Nanobody design against a YolD-like protein

The target is a YolD-like family protein from Mycoplasmatota, possibly a single domain of it. Its site spans strands, helices and a loop, mixing hydrophobic and polar side chains.

Target sequence: MYNDRGIIKWAPFDALVGFNDLIKEMLNNKNKIEKPILNEDRLEKMDRIIKYAINKNLELEITYYETGFIKIIYGYIKKIDIYNRNVLLQSNFLIKIDDVINLNI

Starting nanobody: QVQLVESGGGLVQAGGSLRLSCAASRRIPDSYAVAWFRQAPGKEREFVAKINWDDGTTTYGDSVKGRFTISRDNAEYLVYLQMDSLKPEDTAVYYCAAGVDLPGKTAPGYFVYWGQGTQVTVSS

The predicted pose of the binder on its target:
């Protein structure tokens, strides 16, 4: 098994939503979803996809969870910070590794 | 960027049938599900059906199970919703949606791409 050779440790669970604007969050909480829990196969696939996209300089469709919502951004990877657990896009947009749900080329 | 366009809506009498189509602008990733949702006036969006793009596994909402069938055509990037034994309560705007297929997850928030909707009206 090569699962322990993955450089990026994807986390299937994230911390609770931080303290925020009271009125907006009351309205948004009605529509919020729970952070998806990802199985090992999906985590391994994401690791392979991101490495391939970096190697070939390919644009990724990045699906990520942010404070109760699933969002998509397209971009090229500038840097992966395993220590601080962030993915930095060439647009300077920053995504927590733990919030990534899916990657497609 | 996937763009979804629904078609096939219209007016039909109770007991009748309609087939909705959803066309995707590009190949749908194997990691995705394509789903149908519906929204009647004054109600929240209701899950109708979804199909896993990789293995074709289908899931149906309780209110349509046995009457509606979701299917796909991989070669043409098409998803269909065959609606049989239609009832007045099936009257709604029907939306095609797509996103990462997550087992057991059918809330609208799990789907990130949405069509503009097609109206289905079932008369008594």
């Amino acid at each position: 098994m090569y699962n322990d050779r993955g450089i990026i440790k994807w986390a299937p669970f994230d911390a609770l939503v931080g303290f925020n604007d009271l009125i907006k969050e009351m309205l948004n909480n009605k529509n919020k979803i729970e952070k998806p829990i990802l199985n090992e196969d999906r985590l391994e696939k994401m690791d392979r996809i991101i490495k391939y996209a970096i190697n070939k300089n390919l644009e990724l469709e990045i699906t990520y969870y942010e404070t109760g919502f699933i969002k998509i951004i397209y971009g090229y990877i500038k840097k992966i910070d395993i220590y601080n657990r962030n993915v930095l896009l060439q647009s300077n947009f920053l995504i927590k590794i733990d919030d990534v749900i899916n990657l497609n080329i | 960027q996937v763009q979804l366009v629904e078609s096939g809506g219209g007016l039909v009498q109770a007991g009748g049938s309609l087939r909705l189509s959803c066309a995707a602008s590009r190949r749908i990733p194997d990691s995705y599900a394509v789903a149908w949702f519906r929204q009647a006036p004054g109600k929240e969006r209701e899950f109708v059906a979804k199909i896993n793009w990789d293995d074709g596994t289908t899931t149906y909402g309780d209110s349509v199970k046995g009457r509606f069938t979701i299917s796909r055509d991989n070669a043409e990037y098409l998803v269909y919703l065959q609606m049989d034994s239609l009832k007045p309560e099936d009257t709604a705007v029907y939306y095609c949606a797509a996103g990462v297929d997550l087992p057991g997850k059918t809330a609208p928030g799990y789907f990130v791409y949405w069509g503009q909707g097609t109206q289905v009206t079932v008369s008594s």

Numbering is sequential along each chain, and residues are the nanobody's unless marked as the target's. All structures and binding effects here are computed, not measured. Each step mutates the incumbent, the best design so far, and is compared with it.

1. S31G+V112P leaves predicted affinity about the same. In CDR1, glycine gives up Ser31's hydrogen bond to target Asn102. In CDR3, Val112 lies against target Ile70 and Ile72, while proline keeps only the latter. Tyr113 loses its bond to target Glu61, but Asp30 gains a backbone hydrogen bond to target Asn104, perhaps compensating. The starting design remains the incumbent.

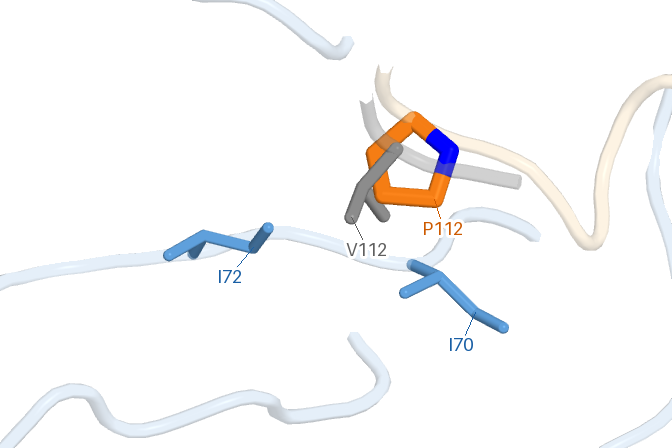
V112P beside target Ile70 and Ile72, with the old side chain gray, the new one orange and target residues blue. In every panel, a dashed line is a polar contact in that particular model; the text counts only contacts that most of the models share.

2. With L102T+Y113F, both in CDR3, predicted binding is essentially unchanged, and neither is kept. Threonine hardly reaches target Pro36, where Leu102 rests. Phe113 still contacts target Ile72 but lacks the hydroxyl that bonds to target Glu61 and Tyr74, suggesting that those bonds are dispensable.

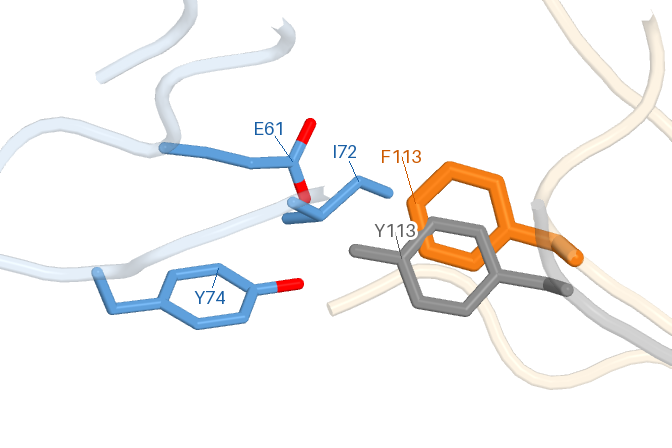
Y113F with target Glu61, Ile72 and Tyr74.

3. Y110T+Y113W lowers predicted affinity. Tyr110 in CDR3 covers target Ile33 and Ile70 and hydrogen-bonds to the backbone of target Glu34, whereas threonine only grazes the isoleucines. Trp113 retains target Ile72 without the tyrosine's hydrogen bonds. CDR3 gains contacts with target Asn31 and Ile70, but CDR1 loses those with target Asn102 and Asn104.

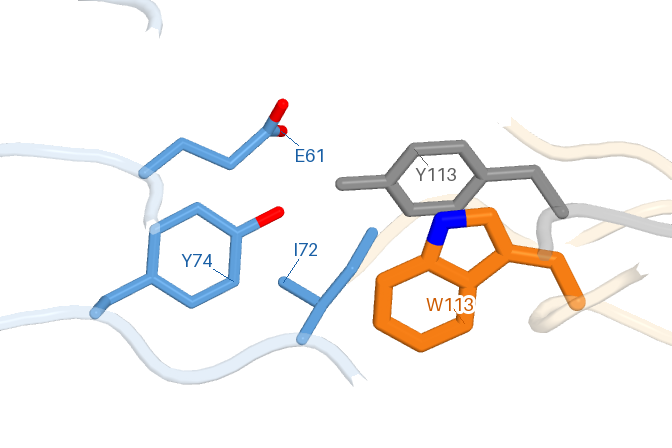
Y113W with target Glu61, Ile72 and Tyr74.

4. L102F+Y110S is predicted to destabilize the complex greatly, and no reliable pose emerges. The pair enlarges the side chain at target Pro36 and removes the ring covering target Ile33 and Ile70. Serine is probably too small and polar for that patch, though either mutation could be responsible.

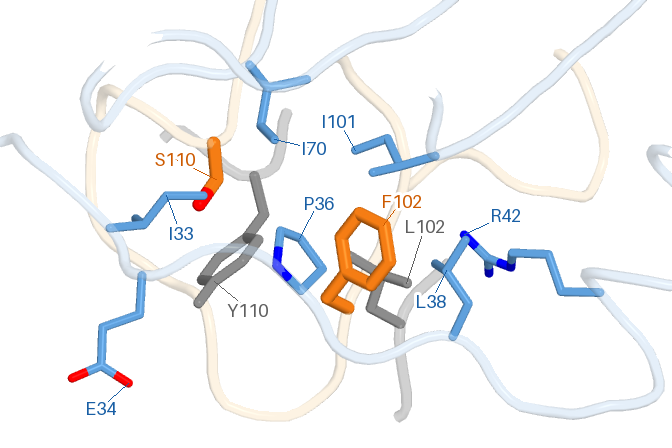
L102F+Y110S with target Ile33, Pro36, Ile70 and Ile101.

5. S31E+G109S strengthens predicted binding and becomes the incumbent. Glu31 keeps the serine's hydrogen bond to target Asn102, rests against that residue, and adds a bond to target Asn104 and a salt bridge to target Lys45. Its length and charge appear to suit this polar, basic corner. In CDR3, Ser109 bonds to the backbone of target Asn31, where glycine offered little contact. Together these seem to outweigh Val100 leaving target Thr63 and Tyr110 leaving target Ile70.

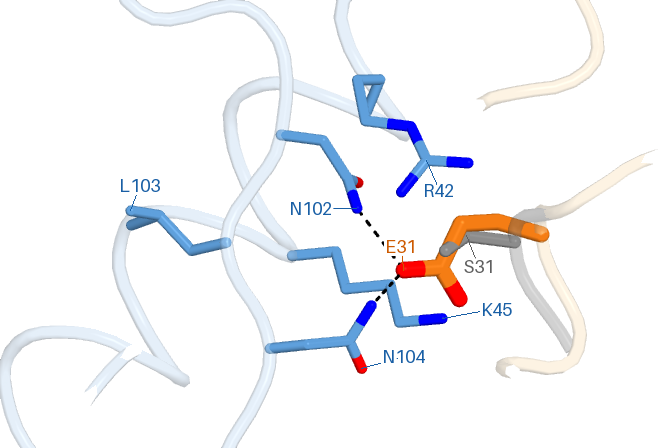
S31E with target Lys45, Asn102 and Asn104.

6. The modelled interaction gets much weaker with L102R+Y110F, and the nanobody cannot be placed with confidence. Arginine brings charge to the nonpolar contact with target Pro36, a likely mismatch, while the ring on target Ile33 loses its hydroxyl.

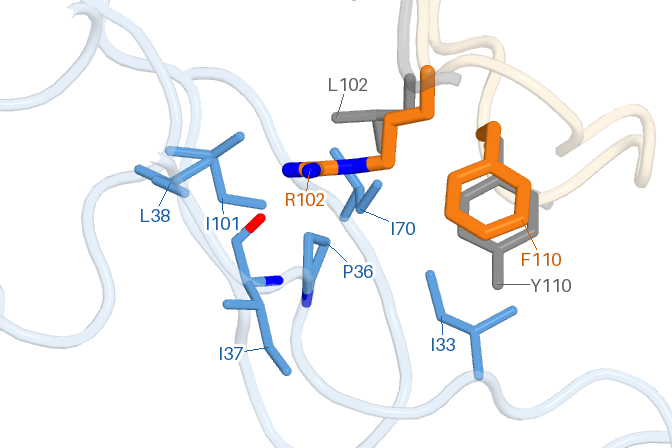
L102R+Y110F overlaid on the incumbent's pose, with target Ile33 and Pro36.

7. For E31L+Y32R, both in CDR1, predicted affinity is far lower and the pose is uncertain. Leucine cannot reproduce Glu31's salt bridge or side-chain hydrogen bonds. Arginine replaces Tyr32, which bonds to target Glu61, so an opposite charge near that glutamate is apparently not enough to save the pair.

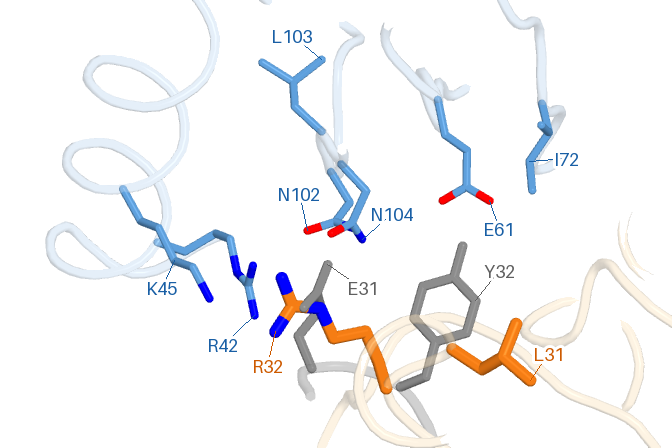
E31L+Y32R overlaid on the incumbent's pose, with target Lys45, Glu61, Asn102 and Asn104.

8. E31G+N52E weakens predicted binding. Position 52 in CDR2 makes no lasting target contact as either residue. Gly31 gives up the bonds to target Lys45, Asn102 and Asn104, making it the likelier cause. Asp30 gains a backbone bond to target Asn104 and Val100 regains target Thr63, without making up the difference.

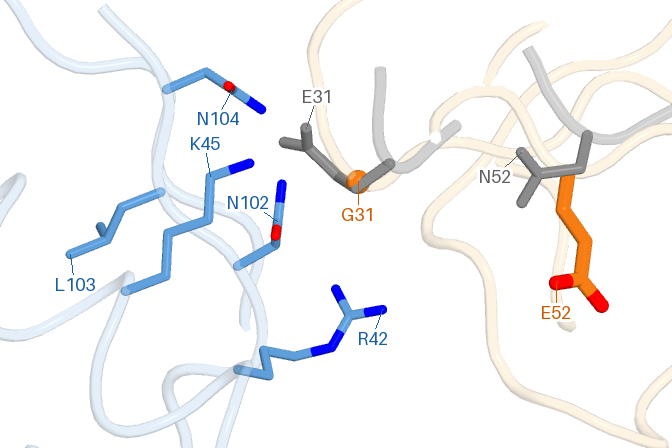
E31G+N52E with target Lys45, Asn102 and Asn104.

9. S109G+Y113H is predicted to destabilize the complex. Glycine drops the bond to the backbone of target Asn31, and the smaller histidine only brushes Tyr113's partners, target Glu61, Ile72 and Tyr74. These losses seem to exceed the gains at target Glu34, a salt bridge from Lys105 and a hydrogen bond from Tyr110.

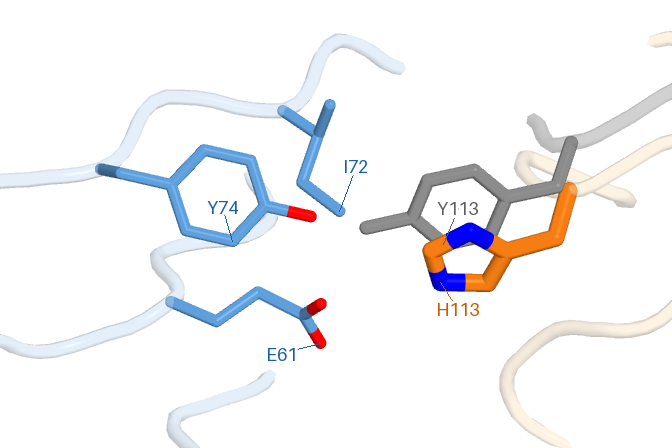
Y113H with target Glu61, Ile72 and Tyr74.

10. Under Y32K+Y110Q, predicted affinity falls sharply, with no dependable pose. The tyrosines that bond to target Glu61 and cover target Ile33 both become flexible polar residues, which probably cannot supply the same broad, rigid surfaces.

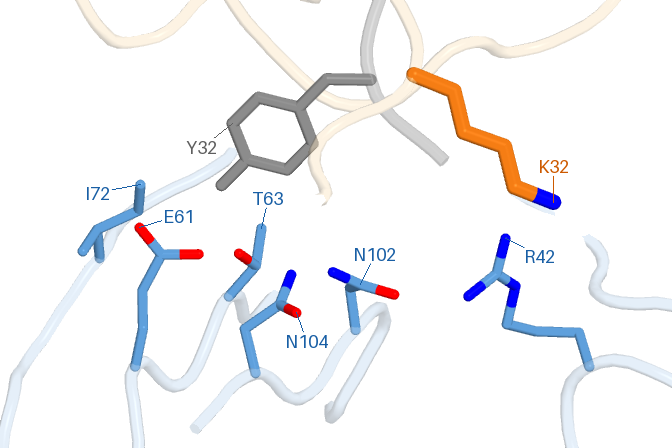
Y32K overlaid on the incumbent's pose, with target Glu61 and Asn102.

11. Y32L+Y113D makes the modelled interaction far weaker and leaves the pose unresolved. Both tyrosine hydroxyls that bond to target Glu61 are gone. Aspartate would also put negative charge near that glutamate and against hydrophobic target Ile72, plausibly a poor fit with both.

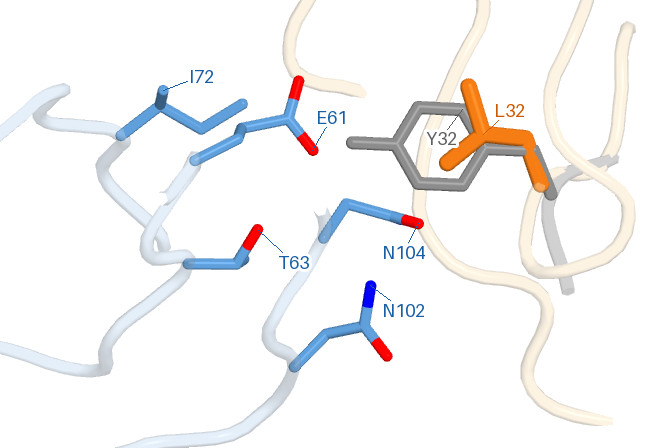
Y32L overlaid on the incumbent's pose, with target Glu61 and Ile72.

12. L102F+Y113F raises predicted affinity and is carried forward as the incumbent. Phe102 keeps leucine's contact with target Pro36 and extends to target Ile101. Phe113 stays on target Ile72 without the tyrosine's hydrogen bonds. The wider hydrophobic contact at 102 is a plausible source of the gain, although neither mutation is tested alone. The result also points toward Y110S as the liability in step 4.

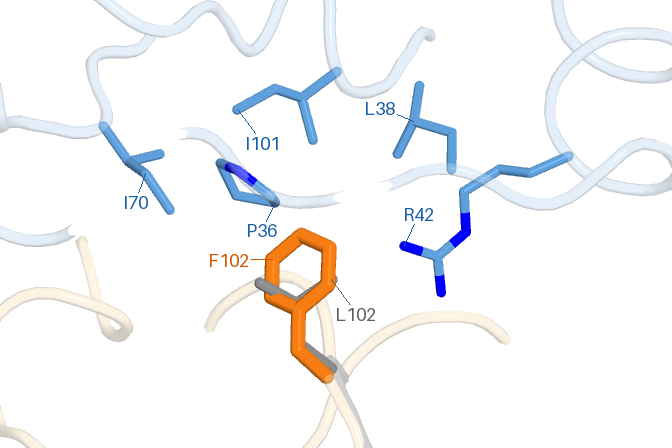
L102F with target Pro36, Leu38 and Ile101.

13. Predicted binding is much weaker with Y32M+F113Y. Met32 loses the bond to target Glu61 and scarcely meets target Asn102. Tyr113 bonds to target Glu61 and CDR3 gains contacts with target Leu38 and Ile101, but Pro29 and Glu31 both let go of target Asn104. Tyr32 may therefore help seat CDR1 as a whole.

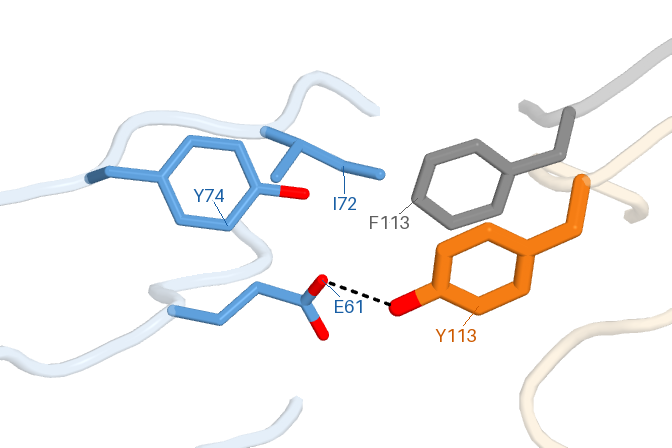
F113Y with target Glu61, Ile72 and Tyr74.

14. E31G+Y110N lowers predicted affinity steeply, and the nanobody shifts on the target. Gly31 loses the glutamate's polar network and merely skims target Arg42, while Asn110 makes little contact with target Ile33. Loosening both loops at once may explain the movement.

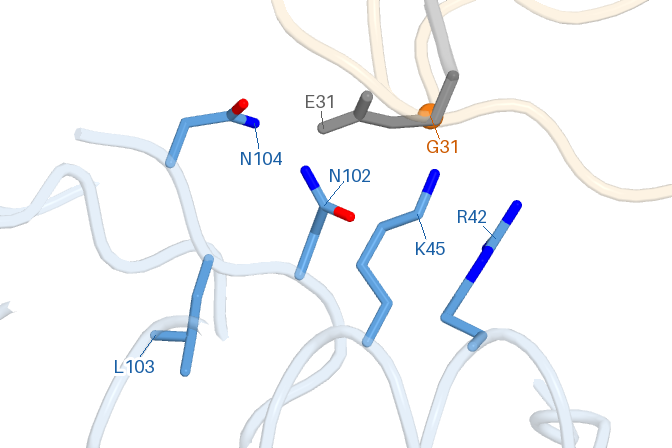
E31G with target Arg42, Lys45, Asn102 and Asn104.

15. E31G+F113Y is predicted to destabilize the complex substantially. Tyr113 keeps target Ile72 and restores the hydrogen bonds to target Glu61 and Tyr74, while Gly31 again forfeits target Lys45, Asn102 and Asn104. The restored bonds appear to be no substitute for the glutamate's.

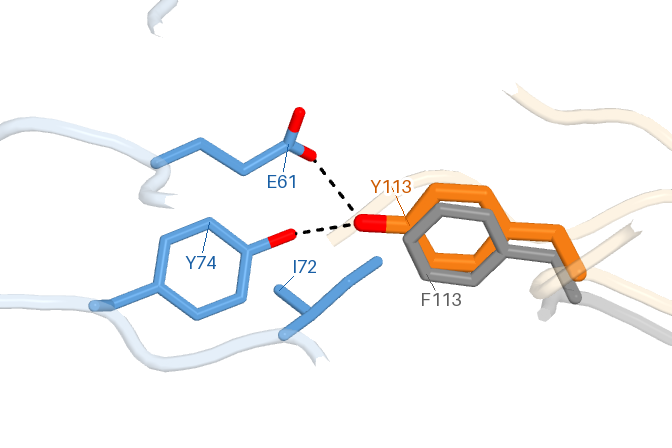
F113Y with target Glu61, Ile72 and Tyr74.

16. The modelled interaction gets weaker with V100I+Y110F. In CDR3, Ile100 rests on target Asn102 as valine does, and Phe110 still covers target Ile33. The contacts do not explain why this extra methyl group and missing hydroxyl fare worse.

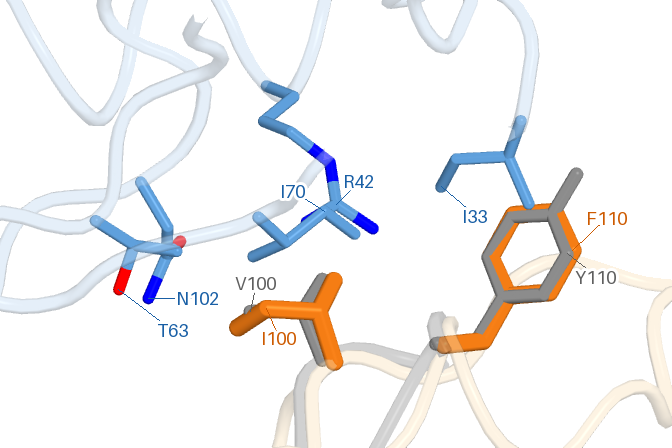
V100I+Y110F with target Ile33, Thr63 and Asn102.

17. With V100E+Y110L, predicted affinity is far lower and no trustworthy pose is found. Glutamate puts a long, charged side chain where compact Val100 meets target Asn102, and leucine removes the ring from target Ile33. Burying a charge and losing a flat surface could each contribute.

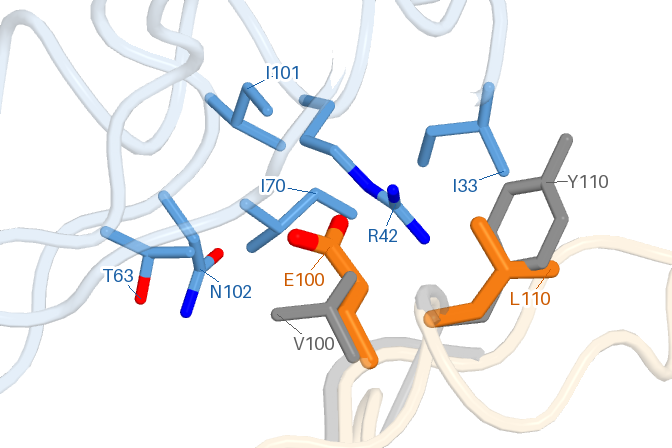
V100E+Y110L overlaid on the incumbent's pose, with target Ile33, Thr63 and Asn102.

18. F102N+S109V greatly weakens predicted binding, leaving the pose in doubt. Asparagine is smaller and more polar than the ring spanning target Pro36 and Ile101. Valine has no hydroxyl to offer the backbone of target Asn31, and its branching may constrain the loop.

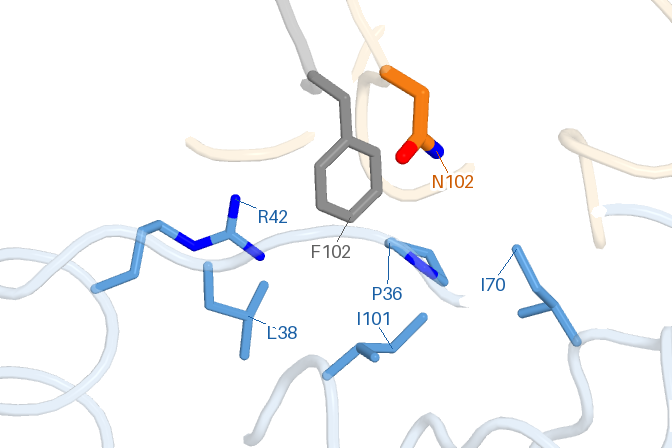
F102N with target Pro36 and Ile101.

19. For F102E+V112M, the modelled interaction is much weaker, again without a reliable pose. Glutamate brings charge to the hydrophobic patch at target Pro36 and Ile101. Methionine remains nonpolar but may be too long for valine's place against target Ile70 and Ile72.

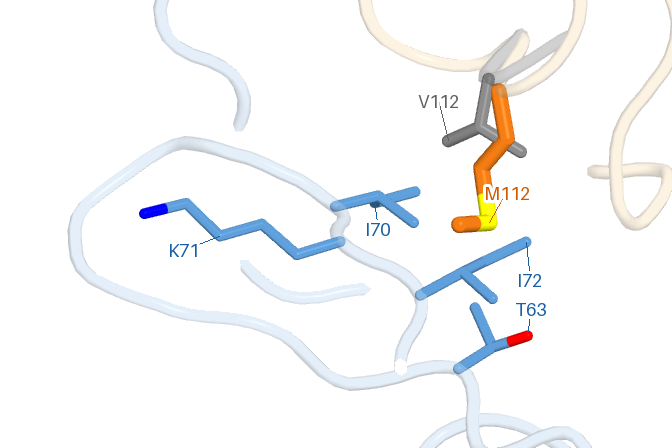
V112M overlaid on the incumbent's pose, with target Ile70 and Ile72.

The best design is the incumbent from step 12, carrying S31E+L102F+G109S+Y113F. Its predicted binding is far stronger than the starting nanobody's, and its interface is modelled with confidence. The framework also contributes, with Gln1 against target Tyr74 and Glu44 forming a salt bridge to target Lys30.

Final nanobody: QVQLVESGGGLVQAGGSLRLSCAASRRIPDEYAVAWFRQAPGKEREFVAKINWDDGTTTYGDSVKGRFTISRDNAEYLVYLQMDSLKPEDTAVYYCAAGVDFPGKTAPSYFVFWGQGTQVTVSS

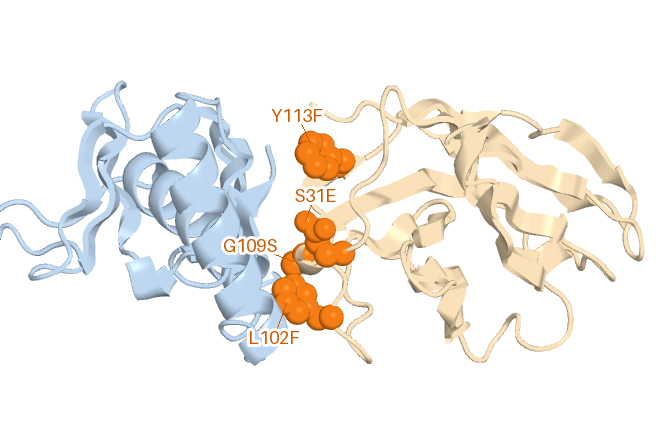
The final complex, with the target pale blue, the nanobody pale orange and the side chains that differ from the start as orange spheres.

The predictions favor a polar CDR1 and a largely hydrophobic CDR3 against this target, though paired mutations make each preference an inference. CDR1 does best with glutamate at 31, reaching target Lys45, Asn102 and Asn104, and tyrosine at 32, bonding to target Glu61. In CDR3, the models favor phenylalanine at 102 over target Pro36 and Ile101, serine at 109 for the backbone of target Asn31, and tyrosine at 110 on target Ile33. Compact valines suit 100 and 112, while 113 appears to need a ring on target Ile72 more than a hydroxyl. The predictions argue against charge at 100, 102 or 113, against removing Glu31, and against replacing Tyr32 or Tyr110, since every variant that changes either tyrosine has lower predicted affinity.